# Mutating a minibinder against an ASCH domain protein

The starting design is an 87-residue helical minibinder set against an ASCH domain-containing protein from Pseudomonadota.

Target sequence: MMLIKREVLEAIKRGEITVQFRRWKRATVRPGGTLKTKVGVLSIGRMDPITVEAVTDEDCRKAGFVDKPDFIKWLATMKDGELCRIEIGYLGEVAP

Starting binder: SLYAGLAFLSDAAFSAAIRREIHAAQREADKAGPGGRRRLKRALARLYRDVRRALRGNPEKQDLLRSVFIEEGQKTFDDSEIALILQ

Predicted starting complex, target first:
Amino acid sequence: MMLIKREVLEAIKRGEITVQFRRWKRATVRPGGTLKTKVGVLSIGRMDPITVEAVTDEDCRKAGFVDKPDFIKWLATMKDGELCRIEIGYLGEVAP
Amino acid sequence: SLYAGLAFLSDAAFSAAIRREIHAAQREADKAGPGGRRRLKRALARLYRDVRRALRGNPEKQDLLRSVFIEEGQKTFDDSEIALILQ
Repeated sequence: MMLIKREVLEAIKRGEITVQFRRWKRATVRPGGTLKTKVGVLSIGRMDPITVEAVTDEDCRKAGFVDKPDFIKWLATMKDGELCRIEIGYLGEVAP
Repeated sequence: SLYAGLAFLSDAAFSAAIRREIHAAQREADKAGPGGRRRLKRALARLYRDVRRALRGNPEKQDLLRSVFIEEGQKTFDDSEIALILQ
């Protein structure tokens, strides 16, 4: 499972966020999987282990950060683990 | 209740108040030494439940409460642990 705060869920639904970063010791989702959320169903795309050095400003913006320095400030607050770049999409609302 | 006034705060003031409570729980857990992590999870679960109850009828503030707990919790806990806190 991935817990995603509401403002990020809304941005994913609008297509404004297409990347998420997680720092974890064990992945909790699978590439090609889905997540049911309050805003609808998300798709999980590619999941790539990545070094901090390899993270680009563009990926940071796709994740909702202003730039890489903004991402670094956030990362410094996070628990230890392997950094993972996760592609995220929006598939649609859950039918009533 | 202890948290009855929270529903009337702006979103910014509400979030700051919740963060203060979480950080206070963190400080108490740090004093506990070994076993502090388990004590923190229990304290956060109680805090979440009590504040959520005080926000009965206010789904917007309940969503904000959840978002603040996810944001702060991810600094320390795995998402599976946070999900248990938010039960």

Target residues are always labelled as such, and all others belong to the binder. Along helix 4, Asp63 forms salt bridges with target Arg6 and Lys38, Ser67 hydrogen-bonds to the backbone of target Arg6, and Lys75 meets target Thr77 and Lys79. Ile70 and Gln74 join Asp79 and Ile82 of helix 5 around target Leu3, with Gln74 and Asp79 hydrogen-bonding to its backbone.

All structures and binding effects here are computed predictions, not experimental measurements. Each design is compared with the parent sequence, the best one so far.

## Design 1: Asp78 to Trp

Does Asp78 to Trp make the association less stable?

Prediction: Yes, much less stable. Asp78, in the loop between helices 4 and 5, only grazes target Lys79. The tryptophan variant cannot be placed reliably on the target, so contacts offer no explanation. Asp78 stays.

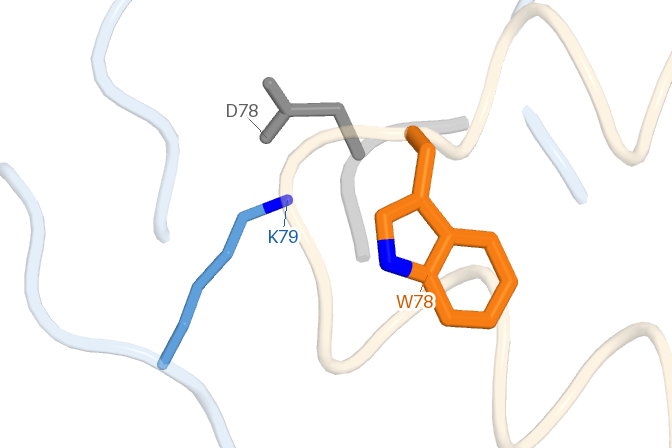
Asp78 to Trp near target Lys79, with the old side chain gray, the new one orange and target residues blue. Dashes in these pictures mark polar contacts in a single prediction; a bond that most other predictions lack is treated as absent in the text.

## Design 2: Lys75 to Ile

Weaker or stronger: the binder with Lys75 to Ile?

Prediction: Much weaker. Isoleucine keeps the backbone hydrogen bond with target Lys79 but loses contact with target Thr77. Neighbouring residues gain bonds to target Lys79, apparently without compensating. Lys75 stays.

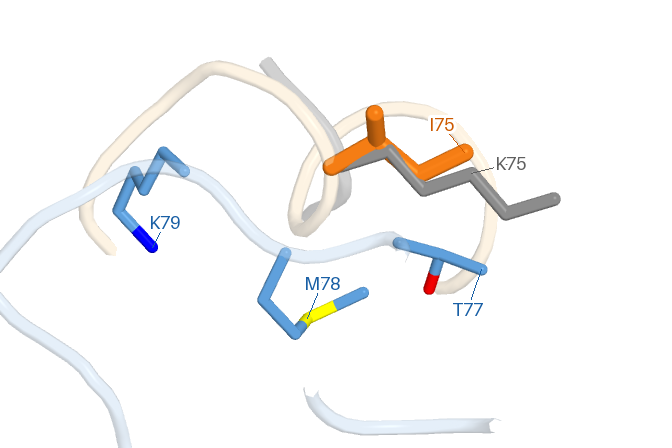
Lys75 to Ile beside target Thr77, Met78 and Lys79.

## Design 3: Asp63 to Glu

Gain, loss or no change from Asp63 to Glu?

Prediction: Essentially no change. The longer acid still rests against target Arg6 and pairs with target Lys38. Its salt bridge to target Arg6 disappears, suggesting that this pairing is dispensable. Asp63 stays.

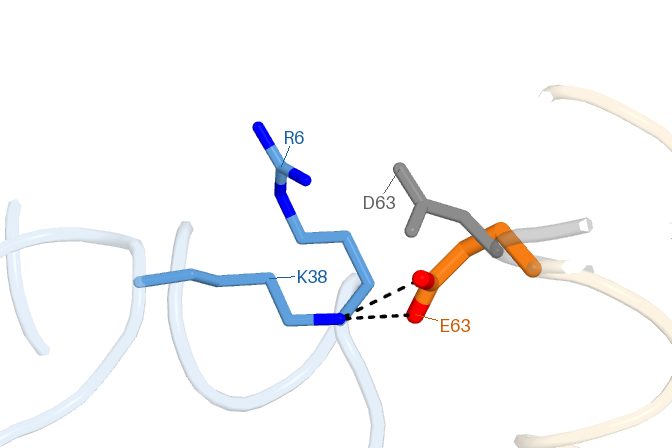
Asp63 to Glu with target Arg6 and Lys38.

## Design 4: Asp78 to Glu

Does Asp78 to Glu destabilize the association?

Prediction: No, it becomes more stable. Where aspartate only brushes target Lys79, glutamate forms a salt bridge with it, lies against target Trp24 and Lys25, and hydrogen-bonds to the latter's backbone. The extra methylene probably brings the acid within reach of this basic patch. Although Asp79 loses contact with target Met2, Glu78 enters the parent sequence.

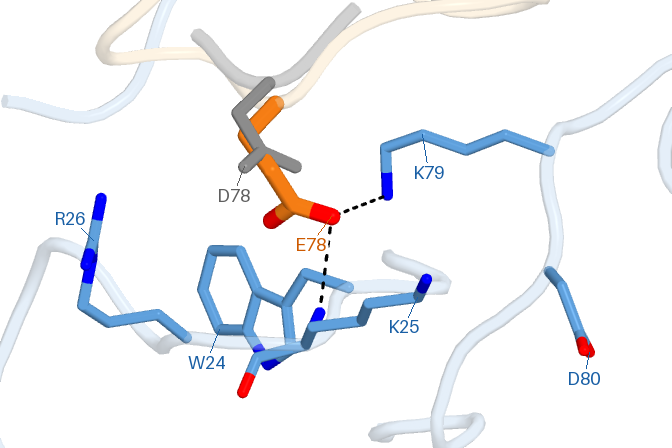
Asp78 to Glu among target Trp24, Lys25, Arg26 and Lys79.

## Design 5: Ile70 to Gln

Is binding weaker or stronger with Ile70 to Gln?

Prediction: Much weaker. Both side chains touch target Leu3, but a polar amide is probably a poorer partner for leucine. Ser67 also loses its hydrogen bond to target Arg6, and Glu78 its salt bridge with target Lys79. Ile70 stays.

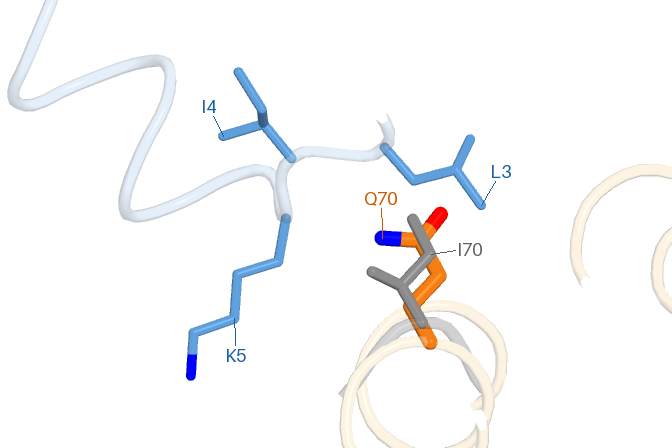
Ile70 to Gln beside target Leu3, Ile4 and Lys5.

## Design 6: Ser67 to Asp, Ser80 to Gln

Gain, loss or no change from Ser67 to Asp with Ser80 to Gln?

Prediction: Gain. Asp67 keeps serine's contacts and also settles against target Arg6, placing negative charge beside basic residues. On helix 5, Gln80 reaches target Thr28, where serine has no lasting partner. Arg66 gains a hydrogen bond to the backbone of target Ile4. Either mutation could be responsible, and both carry forward.

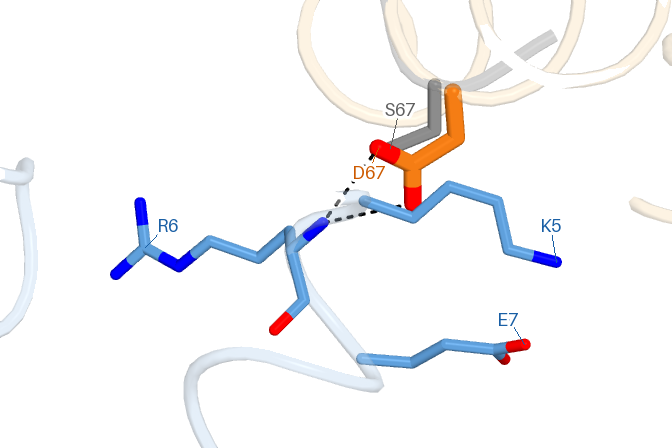
Ser67 to Asp beside target Lys5, Arg6 and Glu7.

## Design 7: Phe77 to Asn

Does Phe77 to Asn make the complex less stable?

Prediction: Yes, by a wide margin. Phe77, in the loop, hardly meets target Lys79. Asparagine contacts target Trp24 and bonds to the backbone of target Lys25, while Glu78 loses those same interactions. The new residue may be displacing its neighbour. Phe77 stays.

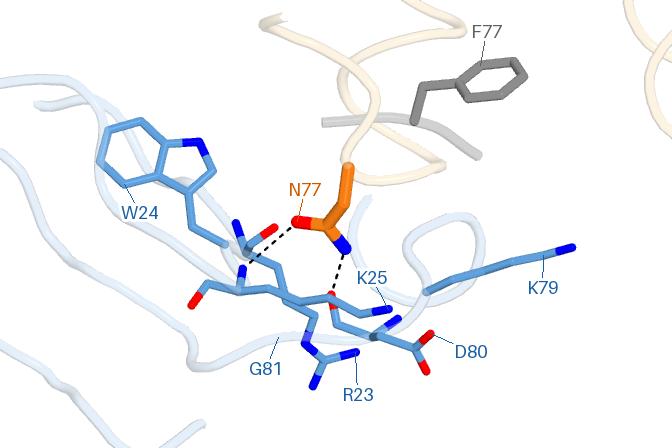
Phe77 to Asn near target Trp24, Lys25 and Lys79.

## Design 8: Asp30 to Glu, Thr76 to Ile, Gln80 to Asp

Weaker or stronger: the binder with Asp30 to Glu, Thr76 to Ile and Gln80 to Asp?

Prediction: Stronger. Position 80 trades contact with target Thr28 for a salt bridge with target Arg26, which now also engages Glu78 and Glu81. Before and after, position 30 on helix 2 has no lasting target contact, and position 76 only skims target Lys79. Acids gathering around the arginine are a plausible cause, though no mutation is tested alone. All three join the parent sequence.

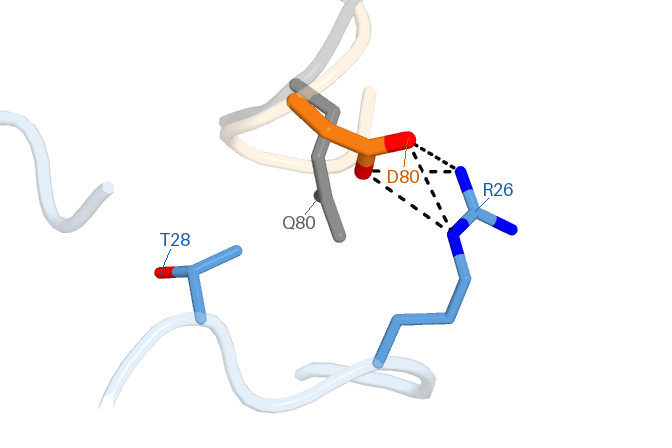
Gln80 to Asp with target Arg26 and Thr28.

## Design 9: Lys75 to Arg

Gain, loss or no change from Lys75 to Arg?

Prediction: No appreciable change. Arginine preserves the contact with target Thr77 and adds a backbone hydrogen bond with target Lys79. One long, basic side chain seems to serve as well as the other. Lys75 stays.

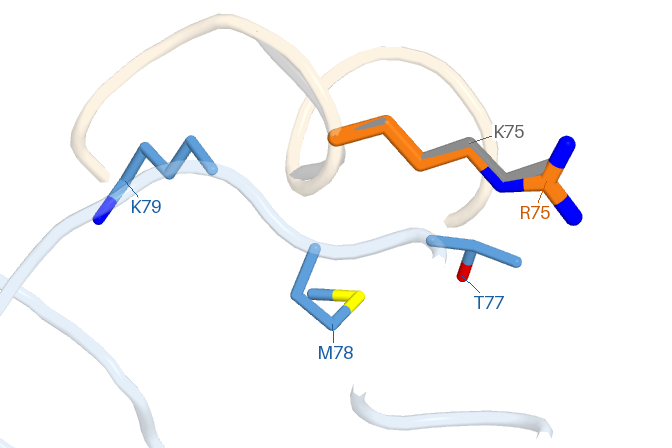
Lys75 to Arg beside target Thr77, Met78 and Lys79.

## Design 10: Gln74 to Asn, Glu78 to Gln

Do Gln74 to Asn and Glu78 to Gln make the association less stable?

Prediction: Yes, far less stable. The shorter Asn74 gives up the backbone of target Leu3 and bonds to target Lys79 instead. Neutral Gln78 loses the salt bridge with target Lys79 and its hold on target Lys25. Lost reach and lost charge may both matter. Neither mutation is kept.

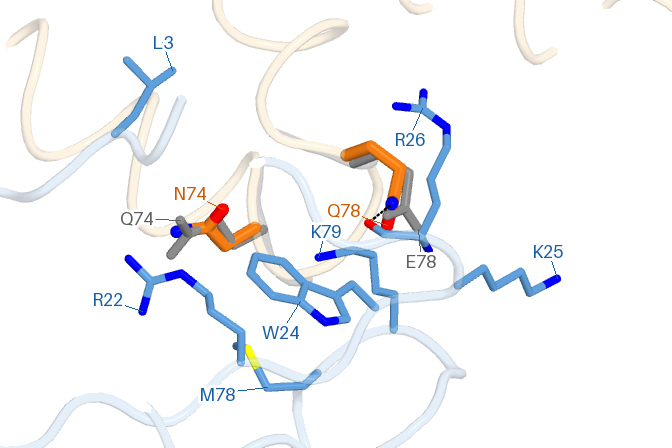
Gln74 to Asn and Glu78 to Gln with target Leu3, Trp24, Lys25, Arg26 and Lys79.

## Design 11: Asp67 to Ala

Is the binder weaker or stronger with Asp67 to Ala?

Prediction: Neither. Alanine still touches target Lys5 but lets go of target Arg6. Meanwhile Glu71 gains a salt bridge with target Lys5, which may offset the loss. Asp67 stays.

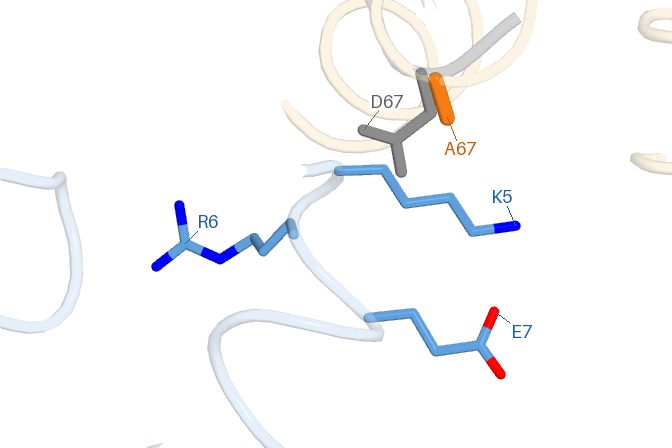
Asp67 to Ala beside target Lys5, Arg6 and Glu7.

## Design 12: Asp67 to Ser, Gln74 to His, Asp80 to Glu

Gain, loss or no change from Asp67 to Ser, Gln74 to His and Asp80 to Glu?

Prediction: Loss. Ser67 retains only the hydrogen bond to target Arg6. His74 no longer bonds to target Leu3, and Glu80, despite its charge, forms no salt bridge with target Arg26. Glu78 loses that arginine too. The effects cannot be separated, and the parent sequence stands.

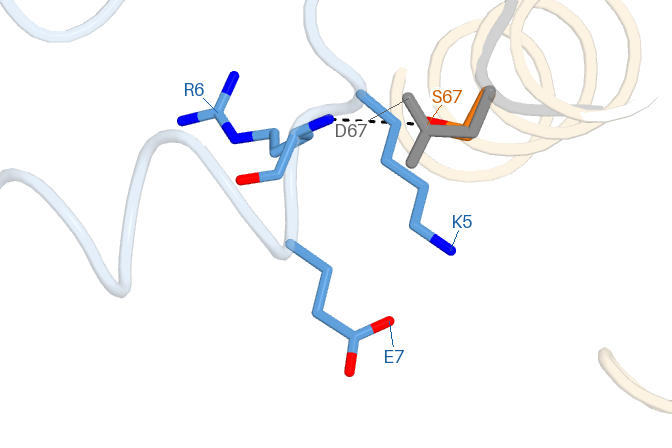
Asp67 to Ser near target Lys5, Arg6 and Glu7.

## Design 13: Asp79 to Val

Does Asp79 to Val destabilize the complex?

Prediction: Yes, severely. Valine touches target Met1, Leu3 and Thr28, but its side chain cannot replace aspartate's hydrogen bond to the backbone of target Leu3. Gln74 loses its bond there as well. Added nonpolar contact appears to be a poor exchange. Asp79 stays.

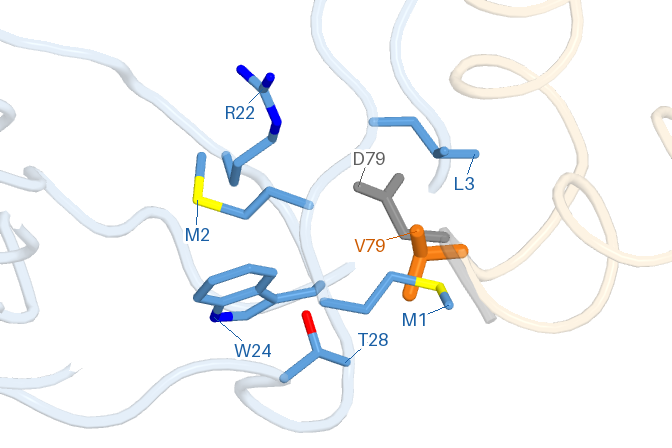
Asp79 to Val among target Met1, Leu3 and Thr28.

## Design 14: Asp67 to Val, Glu81 to Asn

Weaker or stronger: the binder with Asp67 to Val and Glu81 to Asn?

Prediction: Much weaker. In the parent sequence, Asp67 lies against target Lys5 and Arg6, and Glu81 pairs with target Arg26. Removing both acids may reduce attraction, but the variant has no dependable modelled position from which to judge. Neither mutation is kept.

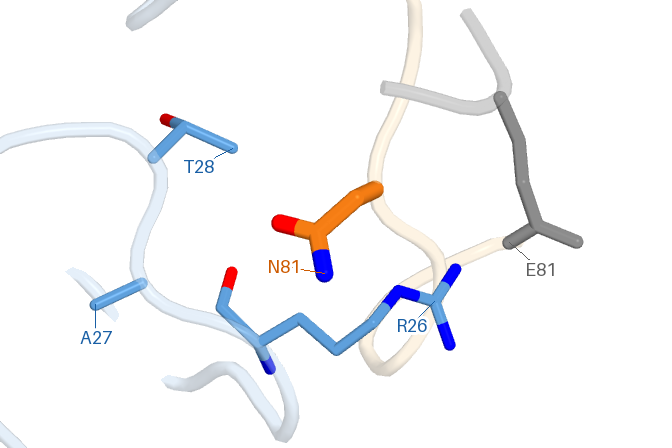
Glu81 to Asn, overlaid on the parent's pose, near target Arg26, Ala27 and Thr28.

## Design 15: Lys75 to Thr, Glu78 to Asp

Gain, loss or no change from Lys75 to Thr with Glu78 to Asp?

Prediction: A large loss. Thr75 still meets target Thr77. Asp78 keeps glutamate's polar bonds but no longer nestles against target Lys25 and Arg26. These modest differences do not fully explain the drop, and threonine's branched side chain may also suit the helix poorly. The parent sequence stands.

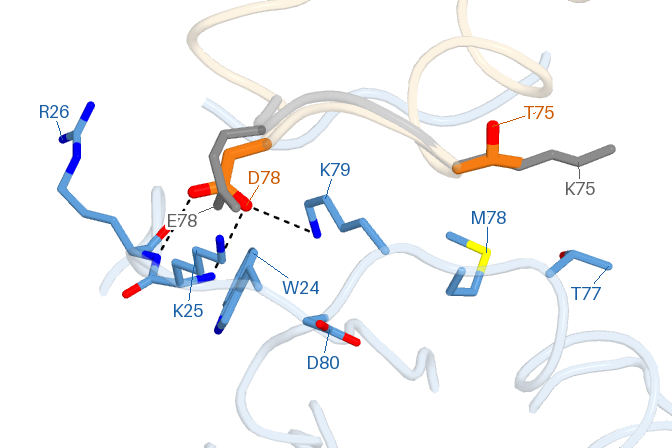
Lys75 to Thr and Glu78 to Asp with target Trp24, Lys25, Arg26, Thr77 and Lys79.

## Design 16: Glu71 to Asp, Glu81 to Asp

Do Glu71 to Asp and Glu81 to Asp make the association less stable?

Prediction: No, stability is about the same. Asp71 turns a glancing contact with target Lys5 into a salt bridge, and Asp81 keeps the pairing with target Arg26. The added bridge brings no evident net benefit, and neither mutation is kept.

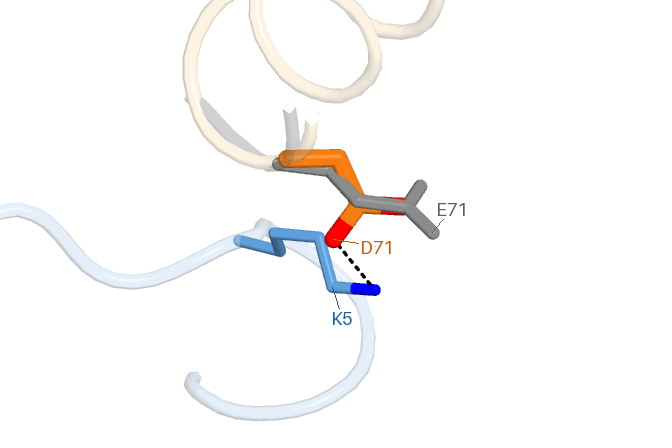
Glu71 to Asp beside target Lys5.

## Design 17: Ser15 to Thr, Ala24 to Arg, Gln62 to Arg

Is binding weaker or stronger with Ser15 to Thr, Ala24 to Arg and Gln62 to Arg?

Prediction: Neither. Positions 15 and 24 on helix 2 and position 62 on helix 4 make no persistent target contact in either form, which probably explains their tolerance. The parent sequence stands.

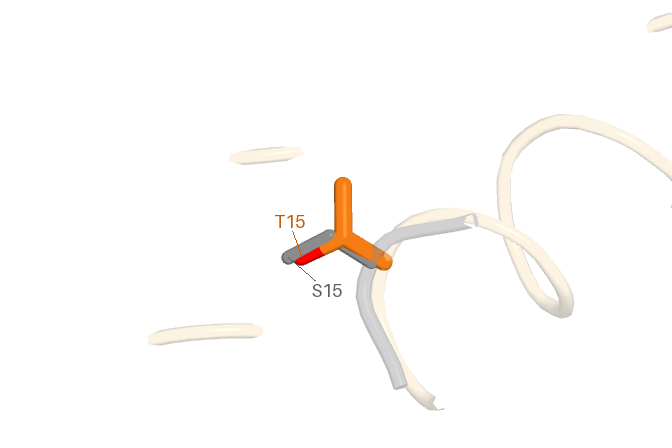
Ser15 to Thr, with no target residue near enough to show.

## Design 18: Asp67 to Ser, Asp80 to Pro

Gain, loss or no change from Asp67 to Ser with Asp80 to Pro?

Prediction: Loss. Ser67 hydrogen-bonds to target Glu7 instead of target Arg6. Pro80 touches target Thr28 but cannot form the salt bridge with target Arg26, which Glu78 also releases. Disruption of the acidic cluster may contribute, though the two mutations are not separated. Neither is kept.

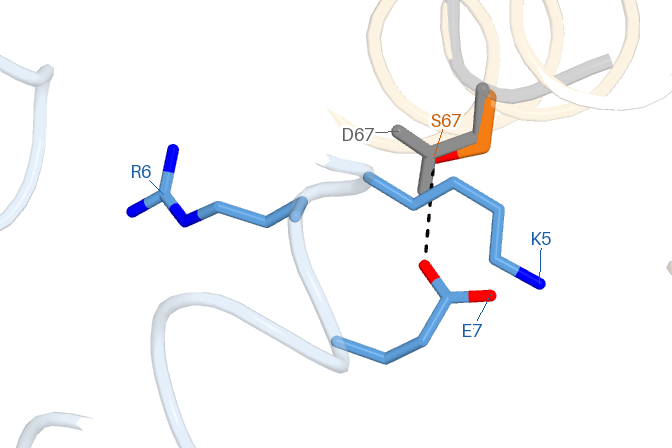
Asp67 to Ser with target Lys5, Arg6 and Glu7.

## Design 19: Asp79 to Ile

Does Asp79 to Ile make the association less stable?

Prediction: Yes, much less stable. Isoleucine contacts target Met1, Leu3, Trp24 and Thr28, yet positions 74 and 79 both lose their hydrogen bonds to the backbone of target Leu3. As with valine, that backbone is probably left short of polar partners. Asp79 stays.

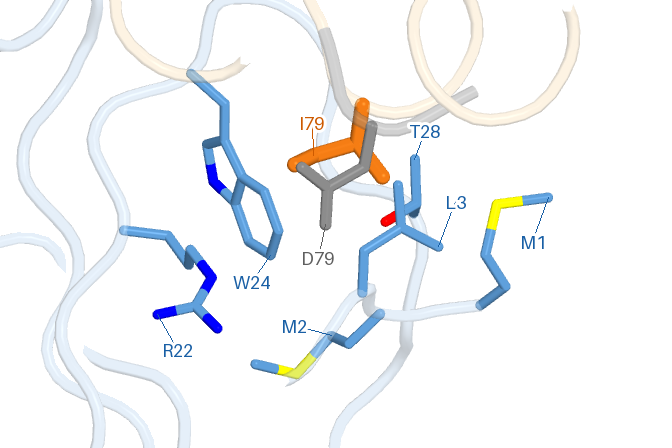
Asp79 to Ile among target Met1, Leu3, Trp24 and Thr28.

## The resulting binder

The best overall is design 8, which carries Asp30 to Glu, Ser67 to Asp, Thr76 to Ile, Asp78 to Glu and Ser80 to Asp. It is predicted to bind far better than the starting design, and its interface is modelled with confidence.

Final binder: SLYAGLAFLSDAAFSAAIRREIHAAQREAEKAGPGGRRRLKRALARLYRDVRRALRGNPEKQDLLRDVFIEEGQKIFEDDEIALILQ

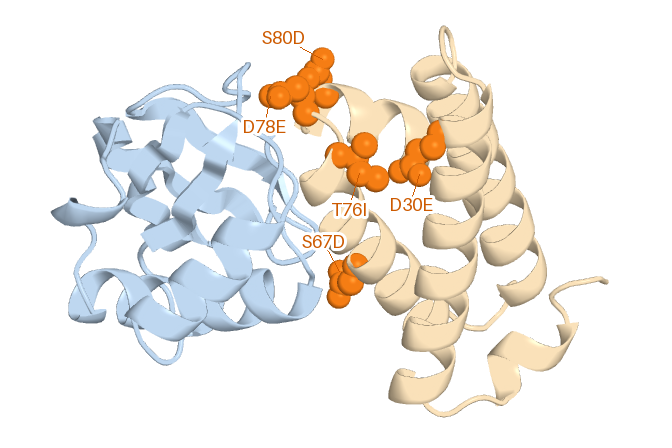
The final complex, with the target pale blue, the binder pale orange and side chains that differ from the start as orange spheres.

## What this target wants

The predictions favor acids facing the target's basic loops. Glutamate at 78 has the clearest support, since it helps as a single mutation, apparently by combining charge with reach toward target Trp24, Lys25 and Lys79. Asp80 and an acid at 81 complete the cluster around target Arg26, though their evidence comes from combined mutations.

Around target Leu3, the models favor hydrophobic Ile70 for packing, with Gln74 and Asp79 as hydrogen-bond partners for the backbone. Ile82 also sits here but is untested. Position 75 does best with lysine or arginine, and position 77 with phenylalanine rather than asparagine. There is more freedom at 63, which accepts either acid, and at 67, which tolerates alanine.

The predictions argue against branched hydrophobic residues at 79, glutamine at 70, isoleucine at 75 and tryptophan at 78. Touching more of the target is not expected to help if it costs the hydrogen bonds to the backbone of target Leu3.